# Substitutions in a minibinder against a DUF1569 domain-containing protein

The target was a DUF1569 domain-containing protein from Flavobacteriales.

Target sequence: MFIDIDLESILSYLNRLTPNTKPQWGQMNAQRMVEHLTDTMQIATGKNPQPLEIPEDRIERMLTFLDSDKPMAQNIAVPFATPEMNPVLRHDELELAIDEFVEEWLYFEEVFESEPGRTAIHPFYGPLNYEQWSRLSQKHLTHHFTQFGLVKG

Starting binder sequence: MTPEEERLVEEFIREQGGEKAYERYLRARERYADDLPEFHAKLLKVLYLIFDMGWADVDEALELMFD

Here is the predicted structure of the unmutated complex.
């Protein structure tokens, strides 16, 4: 199942997260997960523009997944972490990371509302409009909230 | 990416993706033999797709990036 991605729903999940909440798989701690979600929203809003990282002819396959009802796969973990996959935390505490995510989520909504035809390149999905970024975020937030036990998988 | 980190990635690819994924990894590594930093950068993005974006099929993740 996928969560609703209105701000009230998102906050209802985030309010249950603590610094000590452990992932069910993978190497992220709770704060790293929240900062990762912010990083993704900053790609959508253009604060952190990213190039396409796969050949253009693969985008159709990625968009087929995006349009499907399939969730992101769970329980895939490597027994190590690289600095690139688990960067140093930006905030001194979880609550600050959550505050930043909320601010960036609101900015995401504002930016796409003010420029309805806007697109932003996702490294794997290519240029996405508001509906596509929202659908990806629905899968992505559900994935990480499930990873941290906030949502039943 | 350090040599030890790459070794662990290689082992993960073989164990989770099987021999087909491992052979694809080896072909990609050979193709980038003269630009190992670029190979590592792309490999990290494959790992991101698998672990952070939940792409379950390891061979397909390598194919999406390298083929």
């Amino acid at each position: 199942m996928f969560i609703d991605i209105d701000l009230e729903s998102i906050l209802s999940y985030l309010n249950r997260l603590t610094p000590n909440t452990k992932p069910q798989w993978g190497q992220m701690n709770a704060q790293r997960m929240v900062e990762h979600l912010t990083d993704t929203m900053q790609i959508a809003t253009g604060k952190n523009p990213q190039p396409l990282e796969i050949p253009e002819d693969r985008i159709e396959r990625m968009l087929t997944f995006l349009d499907s009802d399939k969730p992101m796969a769970q329980n895939i973990a490597v027994p190590f972490a690289t600095p690139e996959m688990n960067p140093v935390l930006r905030h001194d505490e979880l609550e600050l990371a959550i505050d930043e995510f909320v601010e960036e989520w609101l900015y995401f909504e504002e930016v796409f509302e003010s420029e309805p035809g806007r697109t932003a390149i996702h490294p794997f999905y290519g240029p996405l409009n508001y509906e596509q970024w929202s659908r990806l975020s629905q899968k992505h937030l559900t994935h990480h909230f499930t990873q941290f036990g906030l949502v039943k998988g | 990416m350090t040599p030890e980190e790459e070794r662990l990635v290689e082992e993960f690819i073989r164990e989770q993706g099987g021999e087909k994924a491992y052979e694809r990894y080896l072909r990609a590594r050979e193709r980038y033999a003269d630009d190992l930093p670029e190979f590592h950068a792309k490999l990290l993005k494959v790992l991101y797709l698998i672990f952070d974006m939940g792409w379950a099929d390891v061979d397909e993740a390598l194919e999406l990036m390298f083929d």

All structures and binding effects described here were predicted by computation, not measured.

## Step 1. Leu8 to Phe, Ile50 to Tyr and Glu63 to Lys

In the starting binder, Leu8 rested against target Phe80, Ile50 grazed target Ile76, and Glu63 formed a salt bridge with target Arg61. Replacing them together was predicted to be severely damaging, and the start remained the working design. No reliable complex emerged. Added aromatic bulk or a positive charge facing the arginine could have been responsible, but their effects were not separated.

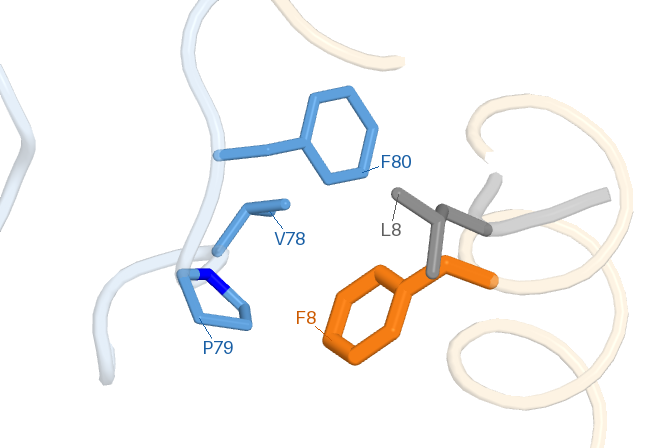
Binder Leu8 to Phe, with the old side chain in gray, the new one in orange, and target Val78, Pro79 and Phe80 in blue. Here and below, any dashes link polar atoms that lie close in one sampled model; the discussion ignores those that don't recur across predictions.

## Step 2. Asp52 to Ala

Binder Asp52, in helix 3, lay against target His36 and hydrogen-bonded through its backbone to target His144. Alanine was predicted to be damaging and was not kept. Its backbone bonded to target His140 as well as His144, but the His36 contact disappeared, and binder Phe51 left target Ile76 and Ala77 for Met28. The aspartate side chain may have helped seat this end of the helix among the target histidines.

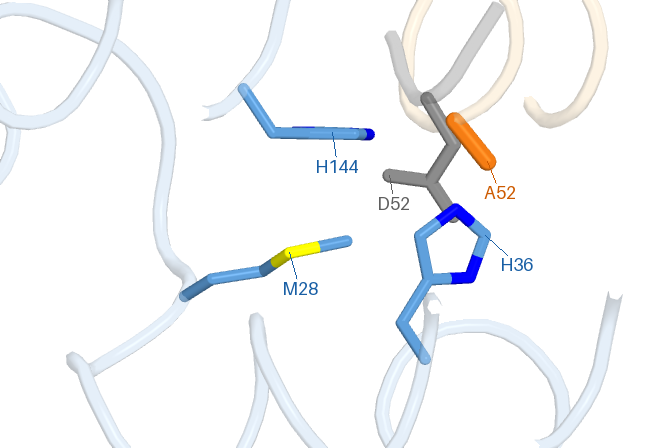
Binder Asp52 to Ala, with target Met28, His36 and His144.

## Step 3. Ala33 to Arg, Glu63 to Asp and Met65 to Leu

Binder Ala33 sat in a loop without a stable target contact. In helix 4, Glu63 paired with target Arg61, while Met65 brushed target Glu53, Ile54, Pro55 and Phe124. The set was predicted to be tolerated, with no clear gain, so the working design stood.

Asp63 paired with target Arg58 instead, Leu65 met target Ile54 and Phe124, and Arg33 remained unengaged. Binder Met53 and Leu64 also reached target His140 and Ile54, respectively. Retaining the negative charge plausibly allowed one arginine partner to replace the other.

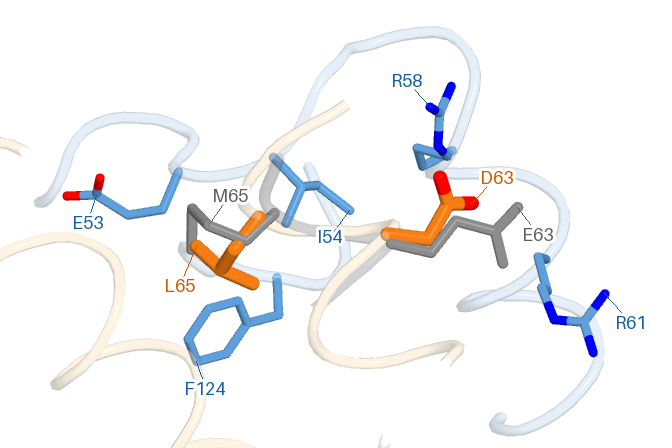
Binder Met65 to Leu and Glu63 to Asp, with target Glu53, Ile54, Arg58, Arg61 and Phe124.

## Step 4. Leu8 to Phe, Gly54 to Leu and Met65 to Thr

Gly54, in the binder loop after helix 3, shared a backbone hydrogen bond with target Ala73. Binder Leu8 touched target Phe80, and binder Met65 made only glancing contacts. The predicted effect was strongly damaging, and the variant, which could not be placed reliably on the target, was dropped. Glycine permits tight turns and close backbone approaches that leucine may have prevented, although the other substitutions could also have contributed.

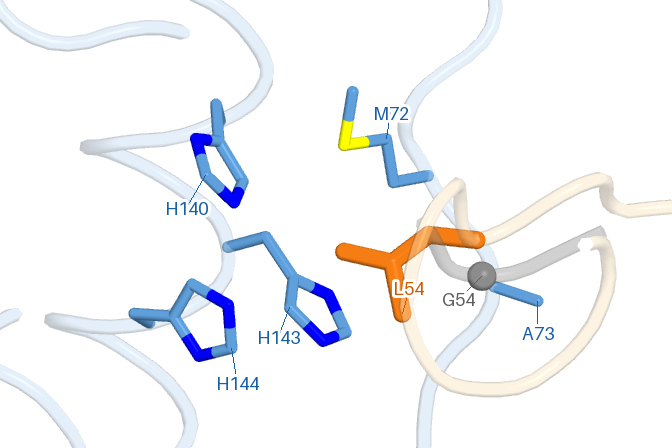
Binder Gly54 to Leu, with target Met72, Ala73, His140, His143 and His144.

## Step 5. Lys45 to Ala and Trp55 to Tyr

Binder Lys45 formed a salt bridge with target Glu53, and binder Trp55 covered target Met62 and Phe65. This pair of substitutions was predicted to be damaging and was discarded. Ala45 touched target Phe124 but could not supply the charge, while Tyr55 reached only target Met62. Binder Tyr48 lost target His36, though binder Met53 gained target His122. The missing salt bridge and the smaller ring were both plausible causes.

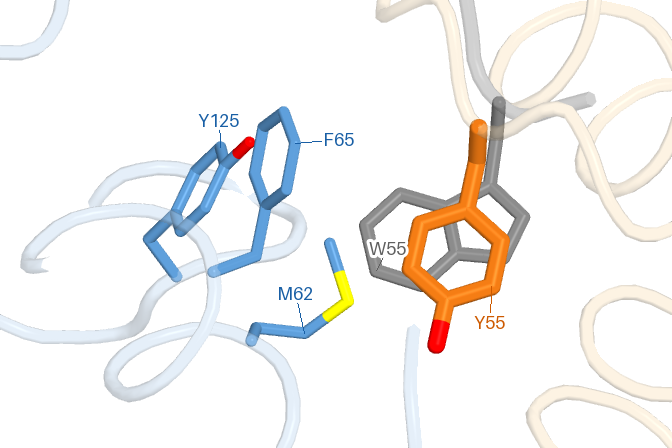
Binder Trp55 to Tyr, with target Met62, Phe65 and Tyr125.

## Step 6. Leu64 to Val and Asp67 to Gln

Binder Leu64, in helix 4, nestled among target Arg58, Arg61 and Met62. The backbone of the binder's terminal Asp67 hydrogen-bonded to target Arg58. Modelling indicated that the pair was damaging, and neither substitution was retained. Val64 contacted target Ile54 and Met62 but neither arginine, and Gln67 lay against target Arg58 without the hydrogen bond. The binder's tail probably fitted this target helix less well.

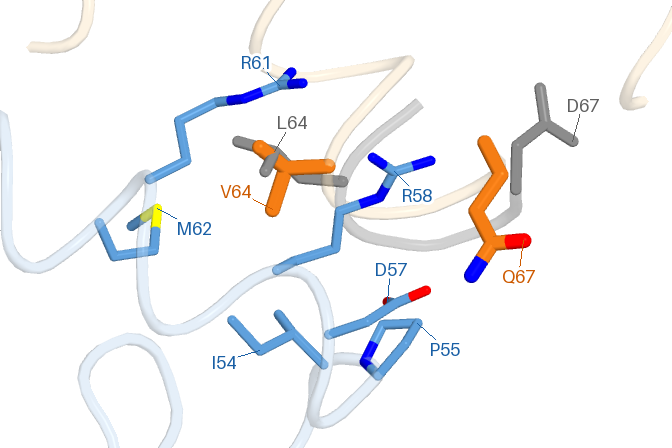
Binder Leu64 to Val and Asp67 to Gln, with target Ile54, Pro55, Asp57, Arg58, Arg61 and Met62.

## Step 7. Leu8 to Pro, Lys42 to Arg and Ile50 to Tyr

On the binder, Leu8 contacted target Phe80, Lys42 had no consistent partner, and Ile50 skimmed target Ile76. Predicted to be damaging, the combination was set aside. Pro8 still touched target Phe80, now joined by binder Phe12 and Phe51, but neither Arg42 nor Tyr50 engaged the target steadily. Binder Leu47 lost target Met85. Proline lacks a backbone hydrogen-bond donor and may have distorted helix 1, though it was not tested alone.

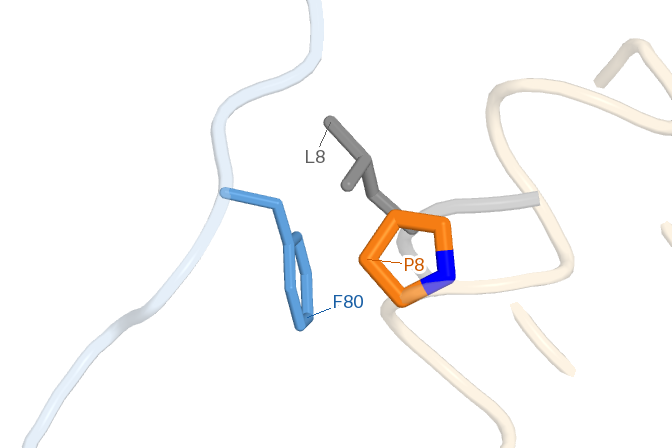
Binder Leu8 to Pro, with target Phe80.

## Step 8. Leu64 to Ala

This step shortened only binder Leu64, which lay against target Arg58, Arg61 and Met62. The substitution was predicted to be damaging, so leucine stayed. Ala64 made just marginal contact with target Ile54, Pro55 and Arg58. Binder Trp55 also lost target Phe65, while binder Met53 gained target His140. A methyl group was probably too small to cover the target methionine and the nonpolar stems of the arginines.

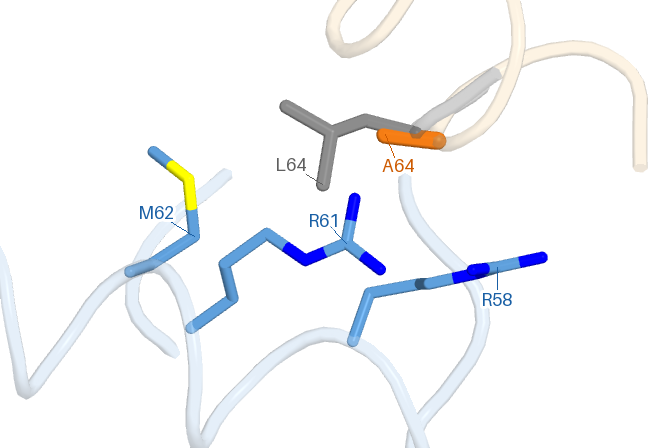
Binder Leu64 to Ala, with target Arg58, Arg61 and Met62.

## Step 9. Phe51 to Tyr and Met65 to Leu

Binder Phe51, in helix 3, pressed against target Ile76, Ala77, Val78 and Met85, whereas binder Met65 touched the target only lightly. The substitutions were predicted to be tolerated but essentially neutral, and were not adopted.

Tyr51 kept target Val78 and Met85, reached Gly26 and Met28, and hydrogen-bonded to the target backbone at Gln27 and Met28. Leu65 met target Ile54. However, binder Leu8, Leu47 and Tyr48 lost target Phe80, Met85 and His36, respectively, which may have offset the new bonds.

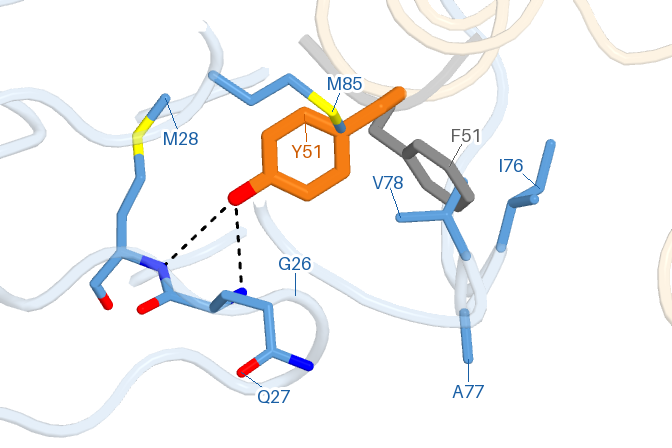
Binder Phe51 to Tyr, with target Gly26, Gln27, Met28, Ile76, Ala77, Val78 and Met85.

## Step 10. Leu64 to Val

Binder Leu64, the partner of target Arg58, Arg61 and Met62, became valine with no accompanying substitution. On its own this was predicted to be damaging, and the working design was unchanged. Val64 touched target Ile54, Arg58 and Met62 and made a backbone hydrogen bond to Arg58, but missed Arg61. Together with the alanine result, this suggested that leucine's reach mattered. Valine's lower helix propensity may have added to the cost.

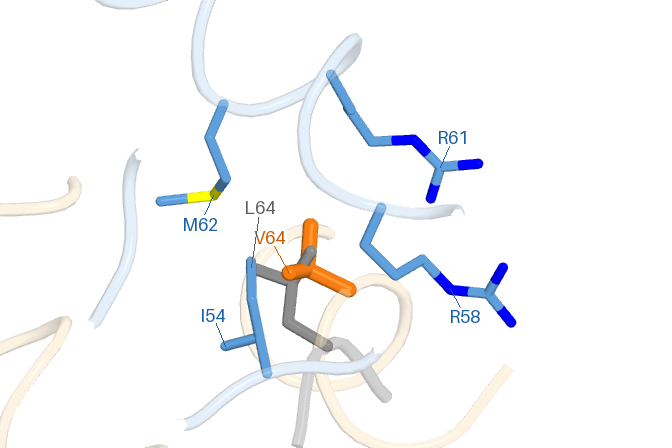
Binder Leu64 to Val, with target Ile54, Arg58, Arg61 and Met62.

## Step 11. Leu8 to Glu, Leu64 to Ala and Met65 to Val

Binder Leu8 lay on target Phe80, and binder Leu64 on target Arg58, Arg61 and Met62, beside the loosely engaged binder Met65. The set was predicted to be highly damaging and was rejected. No dependable bound arrangement was obtained. Ala64 had already been unfavorable alone, and placing a charge against the target's phenyl ring may have compounded the loss.

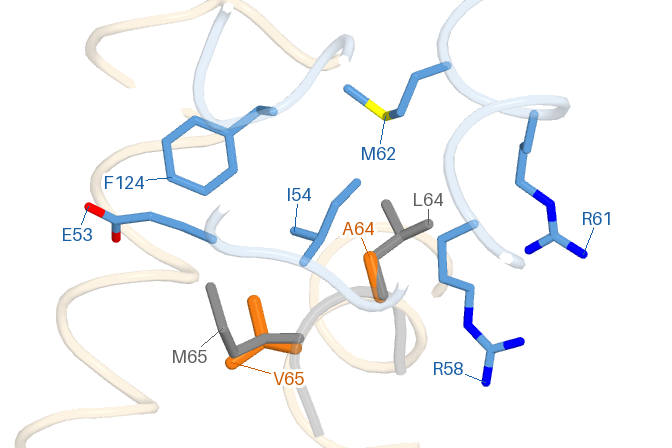
Binder Leu64 to Ala and Met65 to Val, with target Glu53, Ile54, Arg58, Arg61, Met62 and Phe124.

## Step 12. Leu44 to Glu and Ala56 to Asp

Binder Leu44, in helix 3, touched target Glu84, and binder Ala56, in the following loop, grazed target Ala73 and Ile76. The pair was predicted to be advantageous, and this variant became the working design.

Asp56 settled against target Ala73, while Glu44 had no stable target contact. Binder Met53 gained target His140, and binder Leu47 and Phe51 lost target Met85. A better-seated loop may have helped, but the contacts did not clearly explain the gain, and neither substitution was isolated.

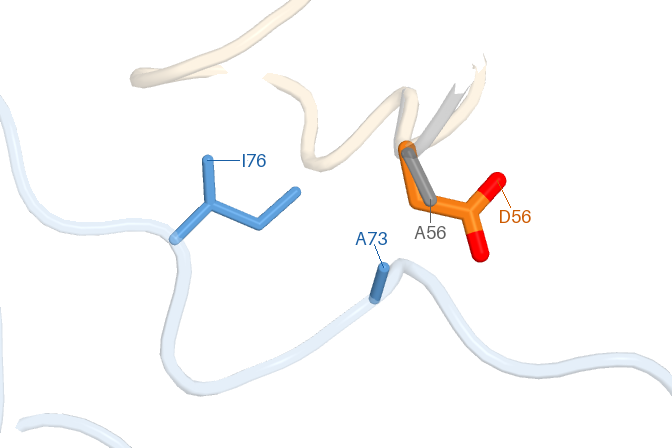
Binder Ala56 to Asp, with target Ala73 and Ile76.

## Step 13. Leu8 to Ser and Leu64 to Ser

In the new working design, Leu8 still met target Phe80, and Leu64 still met target Arg58, Arg61 and Met62. Serine at both positions was predicted to be severely damaging, and the leucines were retained. The variant had no credible docked structure. Small polar side chains probably removed hydrophobic support from separate parts of the interface at once.

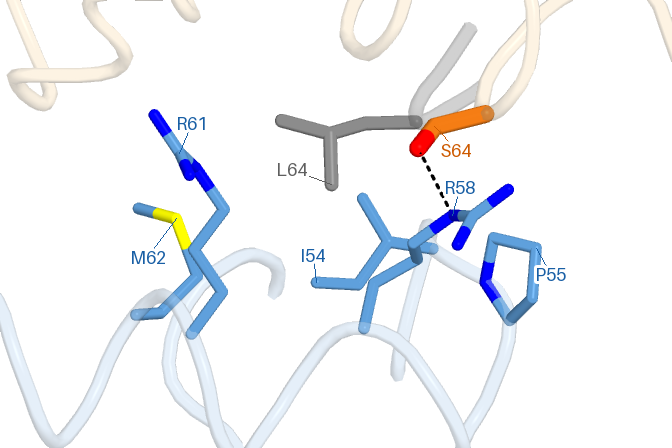
Binder Leu64 to Ser, with target Ile54, Pro55, Arg58, Arg61 and Met62.

## Step 14. Glu5 to Asp, Leu49 to Ser and Glu63 to His

Binder Glu5 touched target Thr82 near the like-charged Glu84, and binder Leu49 rested on target Phe124. Binder Glu63 made a salt bridge to target Arg61 and a backbone hydrogen bond to Arg58. The prediction was of a strongly damaging effect, and nothing was carried forward. Without a reliable complex the cause remained uncertain, but the loss of a hydrophobic side chain and of an acidic partner for arginine were both candidates.

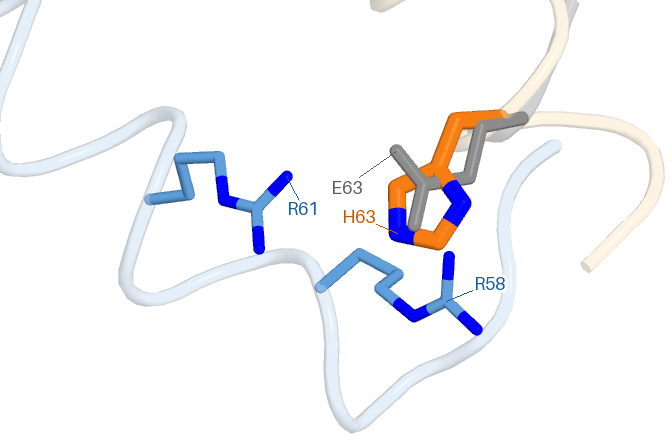
Binder Glu63 to His, with target Arg58 and Arg61.

## Step 15. Phe51 to Val

Binder Phe51 now lay along the target loop at Ile76, Ala77 and Val78. Valine was predicted to be advantageous and entered the working design. It only brushed target Ile76, Ala77 and His143, and binder Asp52 lost target His36. In helix 1, however, binder Leu8 gained target Pro79, and binder Phe12 gained target Ala77 and Val78. Removing the ring may have let this target loop settle more closely against helix 1.

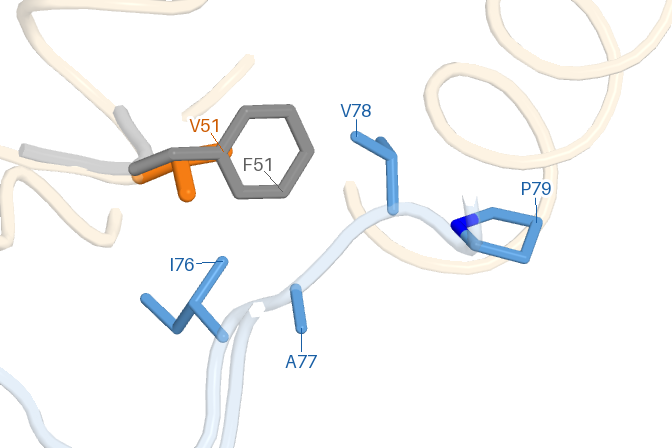
Binder Phe51 to Val, with target Ile76, Ala77, Val78 and Pro79.

## Step 16. Ala41 to Asp, Leu49 to Met and Met65 to Leu

Binder Ala41 skimmed target Glu84, while binder Leu49 and Met65 both contacted target Phe124. Together the substitutions were predicted to be advantageous, and all were carried forward.

Met49 spanned target Met62 and Phe124, Leu65 grazed target Glu53 and Ile54, and Asp41 sat near the like charge of target Glu84. Binder Trp55 gained target Arg61, binder Glu63 moved its salt bridge to target Arg58, and binder Leu64 lost target Met62. Methionine's longer, flexible side chain may have suited this hydrophobic patch, but no single substitution could be credited.

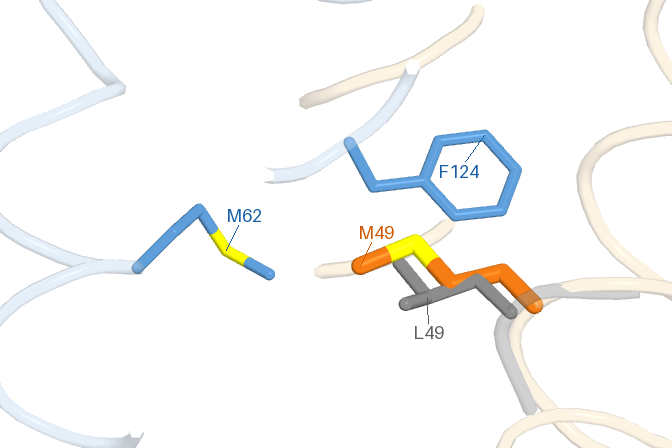
Binder Leu49 to Met, with target Met62 and Phe124.

## Step 17. Lys20 to Ala

Binder Lys20, in helix 2, had no persistent contact with the target. Alanine was predicted to be tolerated, making little difference, and was not adopted. It likewise made no steady contact, consistent with a position outside the interface.

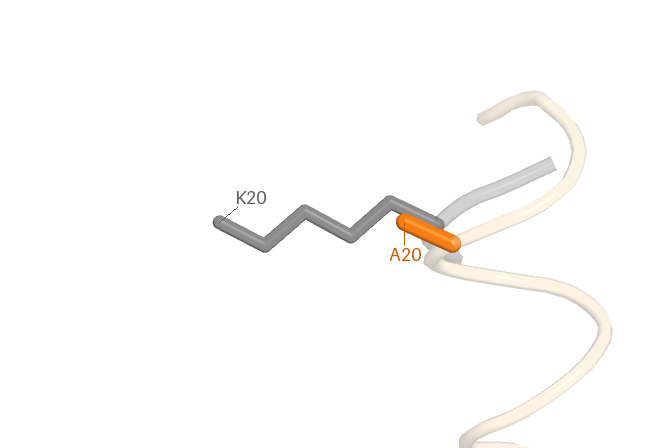
Binder Lys20 to Ala, with no target residue near enough to be drawn.

## The final design and what the predictions favor

The best design overall came from step 16 and was predicted to be far better than the start. It carried Ala41 to Asp, Leu44 to Glu, Leu49 to Met, Phe51 to Val, Ala56 to Asp and Met65 to Leu, and its interface was modelled with confidence.

Final binder sequence: MTPEEERLVEEFIREQGGEKAYERYLRARERYADDLPEFHDKLEKVLYMIVDMGWDDVDEALELLFD

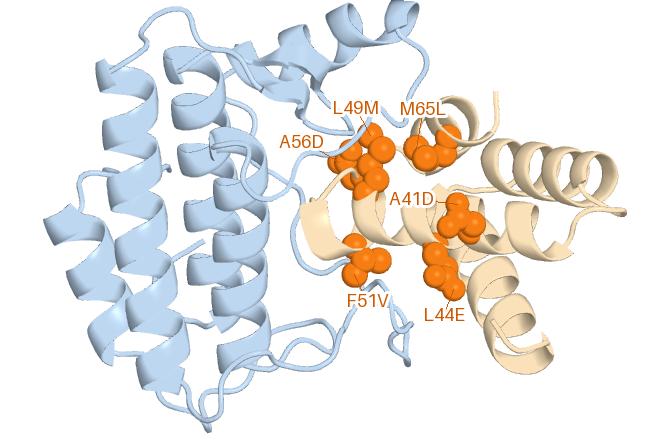
The final complex, with the target in pale blue, the binder in pale orange, and side chains that differ from the start as orange spheres.

The predictions favored hydrophobic coverage of separate target patches. Binder Leu8, Val9 and Phe12 lined the target loop from Ile76 to Phe80, and valine was preferable to phenylalanine at nearby binder position 51. Binder Tyr48, Met49 and Met53 gathered around target Phe124, and the large ring of binder Trp55 covered target Met62 and Phe65. At binder position 64, leucine was favored over valine or alanine.

Polar contacts framed these patches. Binder Lys45 paired with target Glu53, and binder Glu60 and Glu63 with target Arg61 and Arg58. Binder Tyr48 hydrogen-bonded to target His36, and the backbones of binder Asp52 and Gly54 to target His144 and Ala73.

The clearest changes to avoid in the binder were shortening Leu64 and replacing Asp52 with alanine. Combined substitutions also argued, less directly, against replacing Leu8, adding bulk at Gly54, shrinking Trp55, placing serine at position 49, or giving up the positive charge at 45 or the negative charge at 63.